# Fitting a nanobody to a Cro/C1-type HTH protein

The surface this nanobody covers is built from two helices and their adjoining loops. Methionine, alanine, valine and tyrosine make a largely nonpolar patch, bordered by basic side chains and an aspartate. It belongs to a Cro/C1-type HTH DNA-binding domain-containing protein from Eubacteriales.

Target: MSRTSEYKKEHDTKNIFYVKKYGKMHVCLAEIIERKHMTRNALARATDTRFEVVKKWYDDSITSIDLDVLARFCYVLDCKPEDLIKYQIEES

Starting nanobody: QVQLVESGGGLVRTGGSLRLSCAASGSINSKYIMKWYRQAPGLQREWIATIFSEFNPLYASSVEGRFTGSRENEETVYLYLNNLEPEDTAVYYCEVKNRRTGESYWGQGTQVTVSS

Structure prediction before any mutation:
């Protein structure tokens, strides 16, 4: 029987439900602007975006995305959405 | 196809100022991205500013607060270099990149030399 690999020594007597390991989205703004040698303030000014919003993107602490902000970042940084947000499967 | 010519470089004392120009052979609109770079002898070319038609300029941390980019019109942009230091000595280049194709066009560069 094949199952999700999480099923190792749980010894569940029956647990029929599966552990959901669908991963996380990670926001990669910090890596991009550090590589480009720019500051969070520079990006905020260039995109007319509140510093608090840029800071949350930088800190990888946002839980929702305003698509207009995403578009402004892509335009100004000359990058694609997939450069700024990445899907990762969690291990263990 | 876009042809670019930089000008305005020269020799200036520490603390001095210069205005660089980049003149394009065609309209530089939102389909393109216009950037300023510099390259000091023996170093890699360094991005320093990006000039937009729709947004405020974006600057590298090494020049922010001292350099100001602006747009004269759809064919000409400026880079004002203020409070210059010897470390700013380099050949300054403008680049125009087609955002859709990724094709880049470069000028010949203009030399900036800052003496102590």
């Amino acid at each position: 029987m094949s199952r999700t690999s999480e099923y190792k020594k749980e010894h569940d007597t029956k647990n029929i439900f599966y552990v959901k390991k669908y991963g996380k989205m990670h926001v990669c703004l910090a890596e991009i602007i550090e590589r480009k040698h720019m500051t969070r303030n520079a990006l905020a000014r260039a995109t007319d975006t509140r510093f608090e919003v840029v800071k949350k993107w930088y800190d990888d602490s946002i839980t929702s995305i305003d698509l207009d902000v995403l578009a402004r970042f892509c335009y100004v940084l000359d990058c694609k959405p997939e450069d700024l947000i990445k899907y990762q499967i969690e291990e263990s | 196809q876009v042809q670019l010519v930089e000008s305005g470089g020269g020799l200036v004392r520490t603390g001095g100022s210069l205005r660089l120009s980049c003149a394009a052979s065609g309209s530089i609109n939102s389909k393109y991205i216009m950037k300023w770079y510099r390259q000091a002898p023996g170093l890699q070319r360094e991005w320093i500013a990006t000039i937009f038609s729709e947004f405020n300029p974006l600057y590298a941390s090494s020049v922010e607060g001292r350099f100001t980019g602006s747009r004269e019109n759809e064919e000409t942009v400026y880079l004002y270099l203020n409070n210059l230091e010897p470390e700013d000595t380099a050949v300054y280049y403008c680049e125009v990149k087609n955002r859709r194709t990724g094709e880049s066009y470069w000028g010949q560069g203009t030399q900036v030399t800052v003496s102590s």

All structures and outcomes here are computed, and none has been checked by experiment. Numbering runs sequentially along each chain, without an antibody scheme. Residues are the binder's unless marked as the target's. Each round makes a swap in the incumbent, the best design so far.

## Round 1: F55->Y

F55, in CDR2, lies against target A46, T47, R72, Y75 and V76. What does adding a hydroxyl to its ring do?

Prediction: Computed binding goes down, and the swap is dropped. The variant has no reliable placement on the target, so its contacts are unknown. A polar hydroxyl may be costly in this mostly nonpolar site.

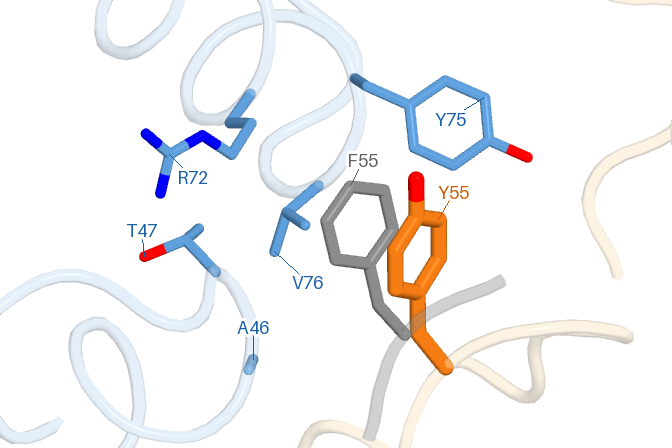
F55->Y with target A46, T47, R72, Y75 and V76, showing the old side chain in gray, the new in orange and the target in blue. Dashes in these pictures mark polar contacts in a single prediction; the text follows the consensus of the predictions, so the two can differ.

## Round 2: F52->I

The ring of F52, also in CDR2, rests on target Y75 and V76. How does isoleucine compare?

Prediction: It underperforms in silico, so F52 stays. No trustworthy binding mode emerges. Isoleucine is hydrophobic too, but probably lacks the reach and flat face of the ring.

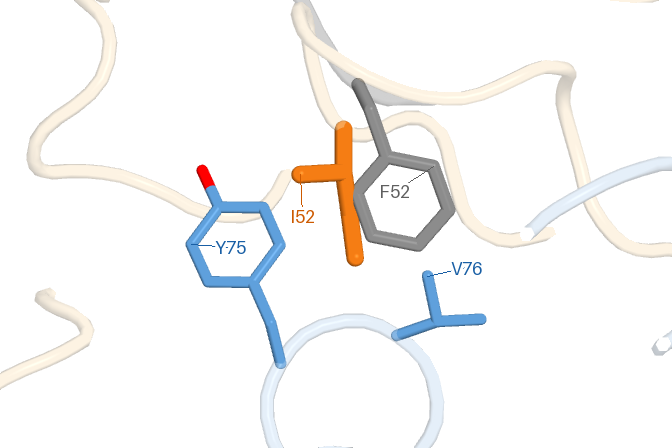
F52->I, overlaid on the earlier design's pose, with target Y75 and V76.

## Round 3: L58->Q

L58 of CDR2 nestles among target M38, A42, A46 and V76. What happens with glutamine here?

Prediction: The modelled interface deteriorates, and leucine is retained. The variant's position is uncertain, but an amide would likely give up water among these nonpolar side chains without finding replacement hydrogen bonds.

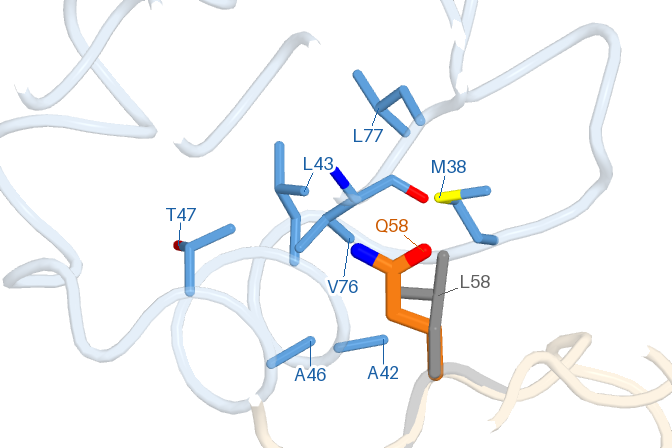
L58->Q, superposed on the earlier pose, with target M38, A42, L43, A46, T47, V76 and L77.

## Round 4: S53->D

S53 sits in CDR2 with no consistent target contact. Does an aspartate make a difference?

Prediction: The swap is predicted to be helpful and joins the incumbent. D53 only grazes target Y75, too little to explain the gain. It may favor a suitable loop shape.

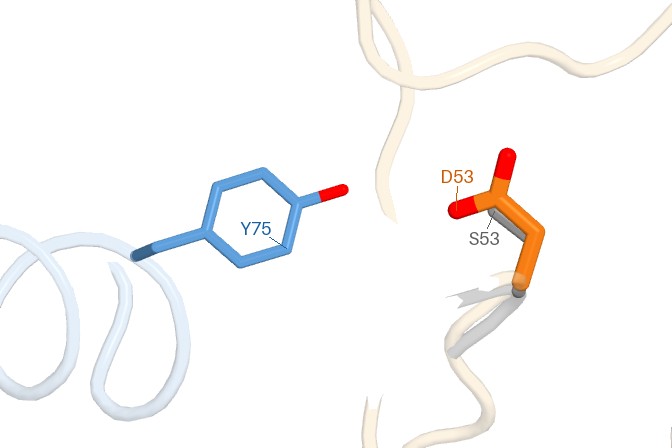
S53->D with target Y75.

## Round 5: F52->I

F52 still leans on target Y75 and V76, now with D53 next door. How does isoleucine fare in this setting?

Prediction: Predicted affinity is much lower, and F52 remains. Again the variant cannot be placed with confidence. The need for the ring seems to survive the change of neighbor.

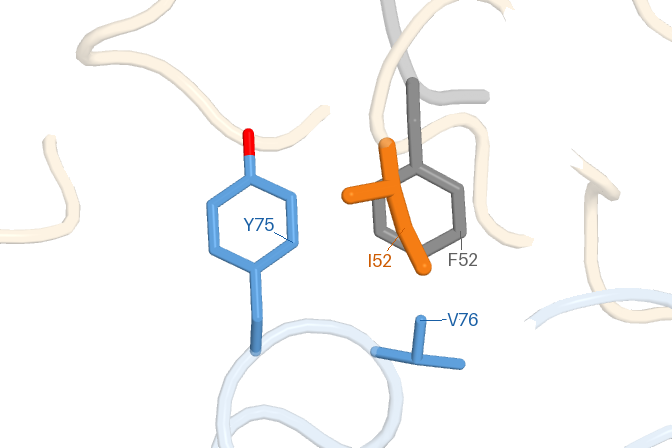
F52->I, laid over the earlier pose, with target Y75 and V76.

## Round 6: T50->S

T50, in CDR2, has no lasting contact with the target. What follows from removing its methyl group?

Prediction: The modelled interface improves greatly, and S50 is carried forward with D53. Serine makes no steady contact either, but D53 gains a hydrogen bond to target Y75. The effect appears indirect: a smaller side chain may let CDR2 settle differently.

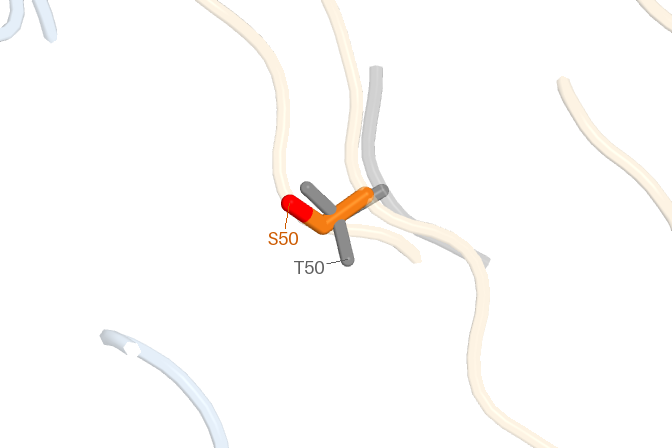
T50->S, with no target residue near enough to draw.

## Round 7: K97->R

K97 of CDR3 presses against target D78 and forms a salt bridge with it. Does it matter if arginine supplies the charge?

Prediction: Computed binding goes up, so R97 enters the incumbent. The salt bridge persists, though the packing against target D78 goes, as does that of W47 on target M38 and E64 on target A42. Arginine's flat guanidinium group may pair better with the carboxylate.

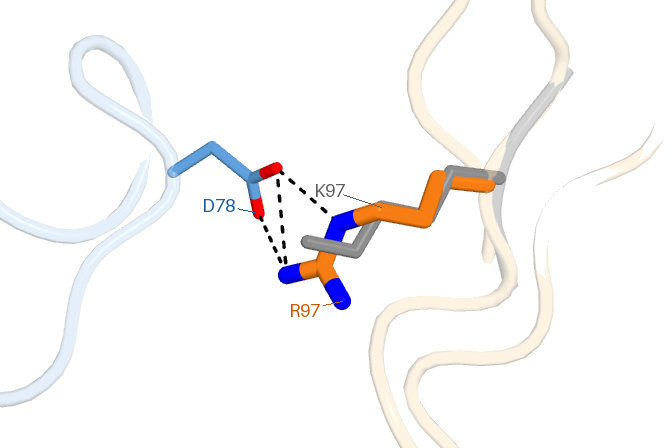
K97->R with target D78.

## Round 8: F55->Y

In the current incumbent, F55 contacts target R72, Y75 and V76. What does tyrosine do now?

Prediction: The variant underperforms badly in silico and is set aside. Y55 packs against target Y75 alone, while W47 returns to target M38. As in round 1, the site seems to accommodate the hydroxyl poorly.

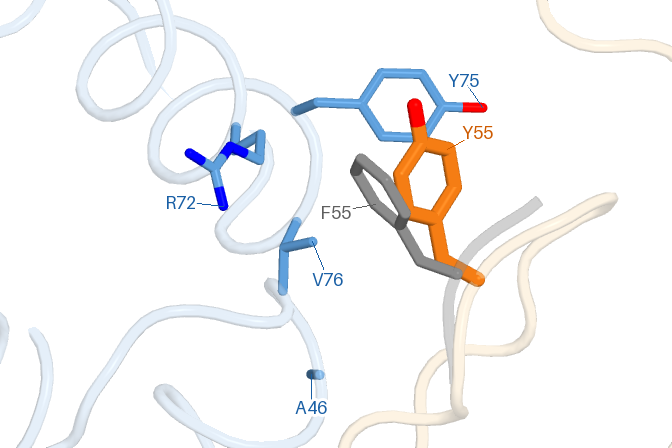
F55->Y with target A46, R72, Y75 and V76.

## Round 9: R99->K

R99, in CDR3, lies along target Y75 and hydrogen-bonds to its backbone. How does lysine compare?

Prediction: Predicted affinity is lower, so R99 stays. K99 still packs against target Y75 and adds a salt bridge to target D78, but loses the backbone bond. N56 gains packing and a backbone-to-backbone hydrogen bond with target A46. These additions apparently do not make up for arginine's fit.

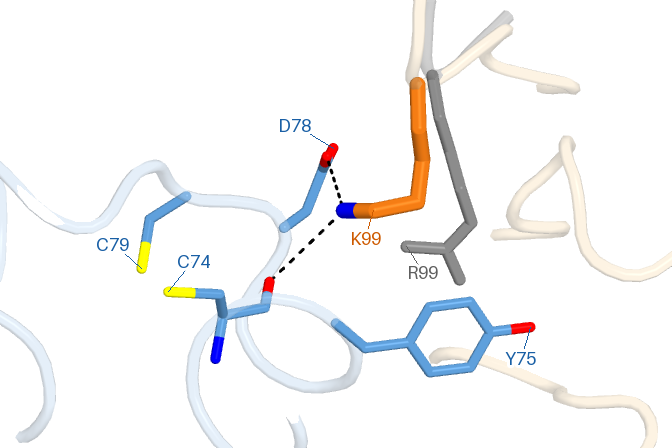
R99->K with target C74, Y75, D78 and C79.

## Round 10: Y59->H

Y59 of CDR2 only brushes target M38 and A42. What is the effect of histidine's smaller ring?

Prediction: Computed binding goes down sharply, and tyrosine is kept. H59 brushes the same residues. Framework W47 shifts from target K36 to target M38, and K35 is no longer near the like charge of target K36. Tyrosine may support the surrounding binder surface, since its own contacts do not explain the loss.

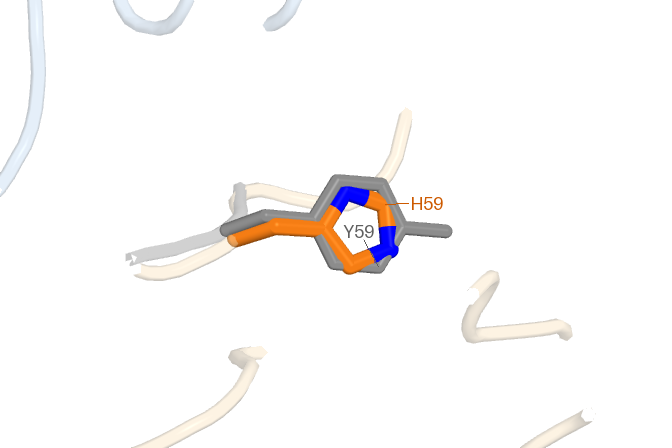
Y59->H, with no target residue within drawing range.

## Round 11: Y59->R

What if the same Y59, skimming target M38 and A42, becomes arginine?

Prediction: This swap is predicted to be very harmful and is discarded. R59 comes close to target R45, another positive charge. W47 picks up target M38, N56 packs against target R45, and K35 leaves target K36. Repulsion may contribute, but the histidine result suggests that losing tyrosine is itself costly.

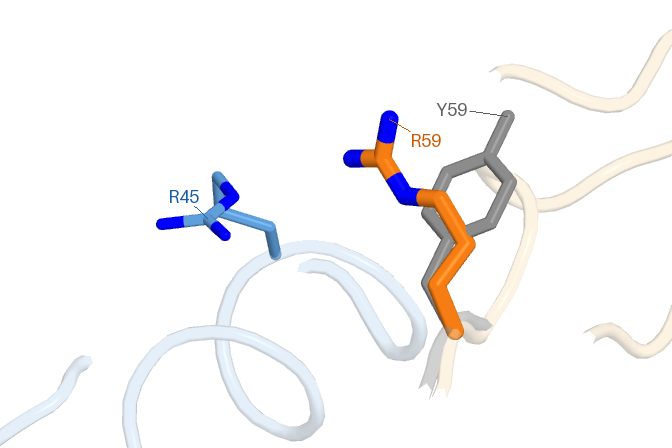
Y59->R with target R45.

## Round 12: S30->L

S30, in CDR1, makes glancing contact with target Y75. What does a larger, nonpolar leucine bring?

Prediction: The modelled interface deteriorates markedly, leaving S30 in place. L30 still only grazes target Y75. Elsewhere W47 meets target M38, R99 forms a salt bridge to target D78, and K35 parts from target K36. None of this clearly accounts for the drop.

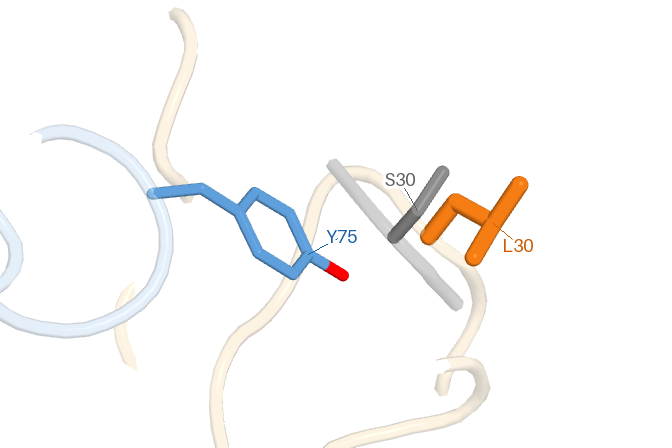
S30->L with target Y75.

## Round 13: P57->A

P57 lies between N56 and L58 in CDR2 and scarcely reaches target A46. How does alanine behave here?

Prediction: Predicted affinity is far lower, and proline stays. No dependable pose is found. Proline restricts the backbone, so it plausibly holds its neighbors in position for binding.

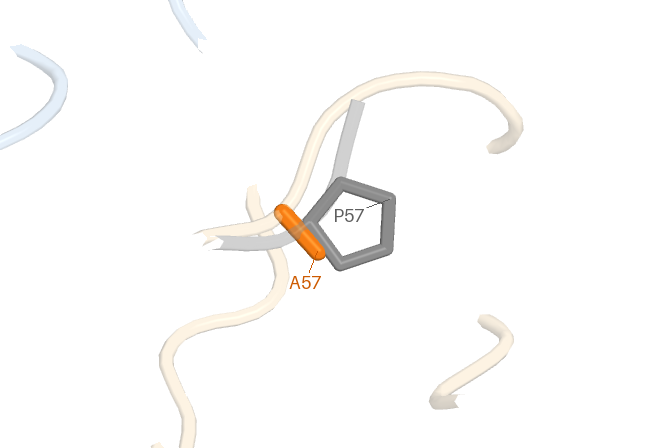
P57->A, overlaid on the earlier pose, with no target residue close enough to show.

## Round 14: R99->Q

R99 packs against target Y75 and bonds to its backbone. What happens with neutral glutamine?

Prediction: The variant underperforms in silico, and the incumbent stands. Q99 hydrogen-bonds to target D78 and the backbone of target C74 and Y75, and packs against target Y75 and D78. I33 also reaches target Y75, while K35 moves away from target K36. Since glutamine keeps the backbone bond that lysine loses, arginine's advantage may lie in its long reach and broad, charged tip.

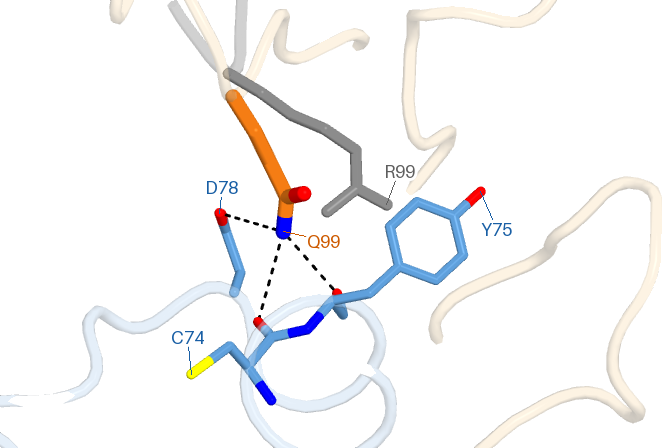
R99->Q with target C74, Y75 and D78.

## Round 15: R97->W

R97 forms a salt bridge with target D78. How does the design respond to tryptophan?

Prediction: Computed binding goes down steeply, so R97 is retained. The variant finds no convincing placement. A bulky, neutral indole cannot make the salt bridge that lysine and arginine both provide, which is the likely cause.

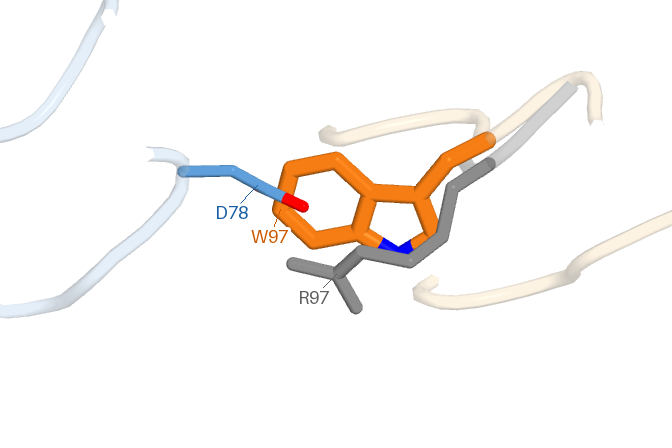
R97->W, superposed on the earlier pose, with target D78.

## Round 16: F52->L

F52 spans target Y75 and V76. What does leucine, branched differently from isoleucine, do there?

Prediction: Leucine is predicted to be strongly harmful and is not adopted. L52 keeps its packing against target V76 but not target Y75, and N56 loses its hydrogen bond to the backbone of target R45. Together with the isoleucine results, this suggests that the site needs the ring's shape as well as its hydrophobicity.

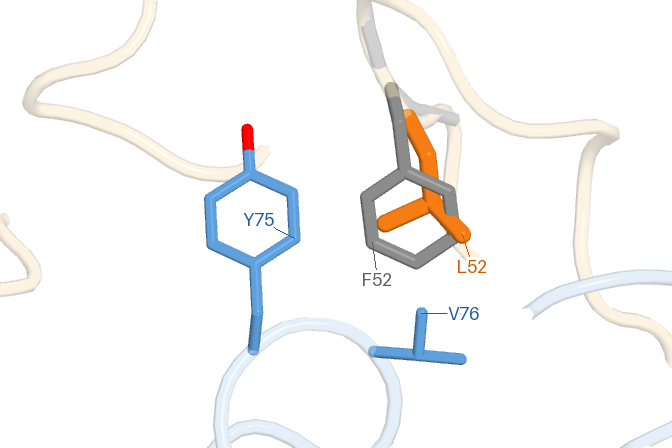
F52->L with target Y75 and V76.

## The resulting design: T50->S/S53->D/K97->R

The best design is the incumbent from round 7. It far outperforms the starting nanobody in silico, although confidence in its modelled interface is only moderate.

Final nanobody: QVQLVESGGGLVRTGGSLRLSCAASGSINSKYIMKWYRQAPGLQREWIASIFDEFNPLYASSVEGRFTGSRENEETVYLYLNNLEPEDTAVYYCEVRNRRTGESYWGQGTQVTVSS

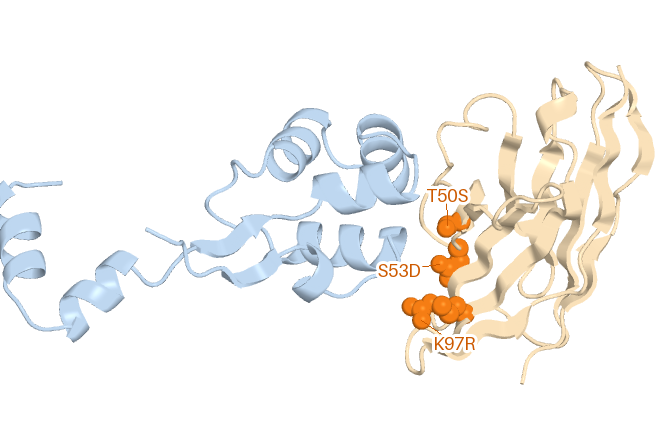
The whole final complex, with the target in pale blue, the binder in pale orange and the side chains of T50->S/S53->D/K97->R as orange spheres.

## What this target wants from a binder

The predictions favor a nonpolar center supplied by CDR2: phenylalanines at 52 and 55 over target Y75 and V76, and leucine at 58 among target M38, A42, A46 and V76. In CDR3 they favor arginine both at 97, paired with target D78, and at 99, against target Y75.

Other modelled contacts surround these, though no swap tests them. I33 and K35 engage target D78, W47 rests on target K36, N56 and E64 hold target R45, and S61 bonds to the backbone of target H37.

Positions with little direct contact also count. The predictions prefer serine at 30 and 50, aspartate at 53, proline at 57 and tyrosine at 59, possibly because they shape the binding loops. They argue against adding polar groups at 55 or 58, replacing the ring at 52 with an aliphatic chain, trading the charge at 97 for bulk, or assuming that extra contacts mean higher predicted affinity.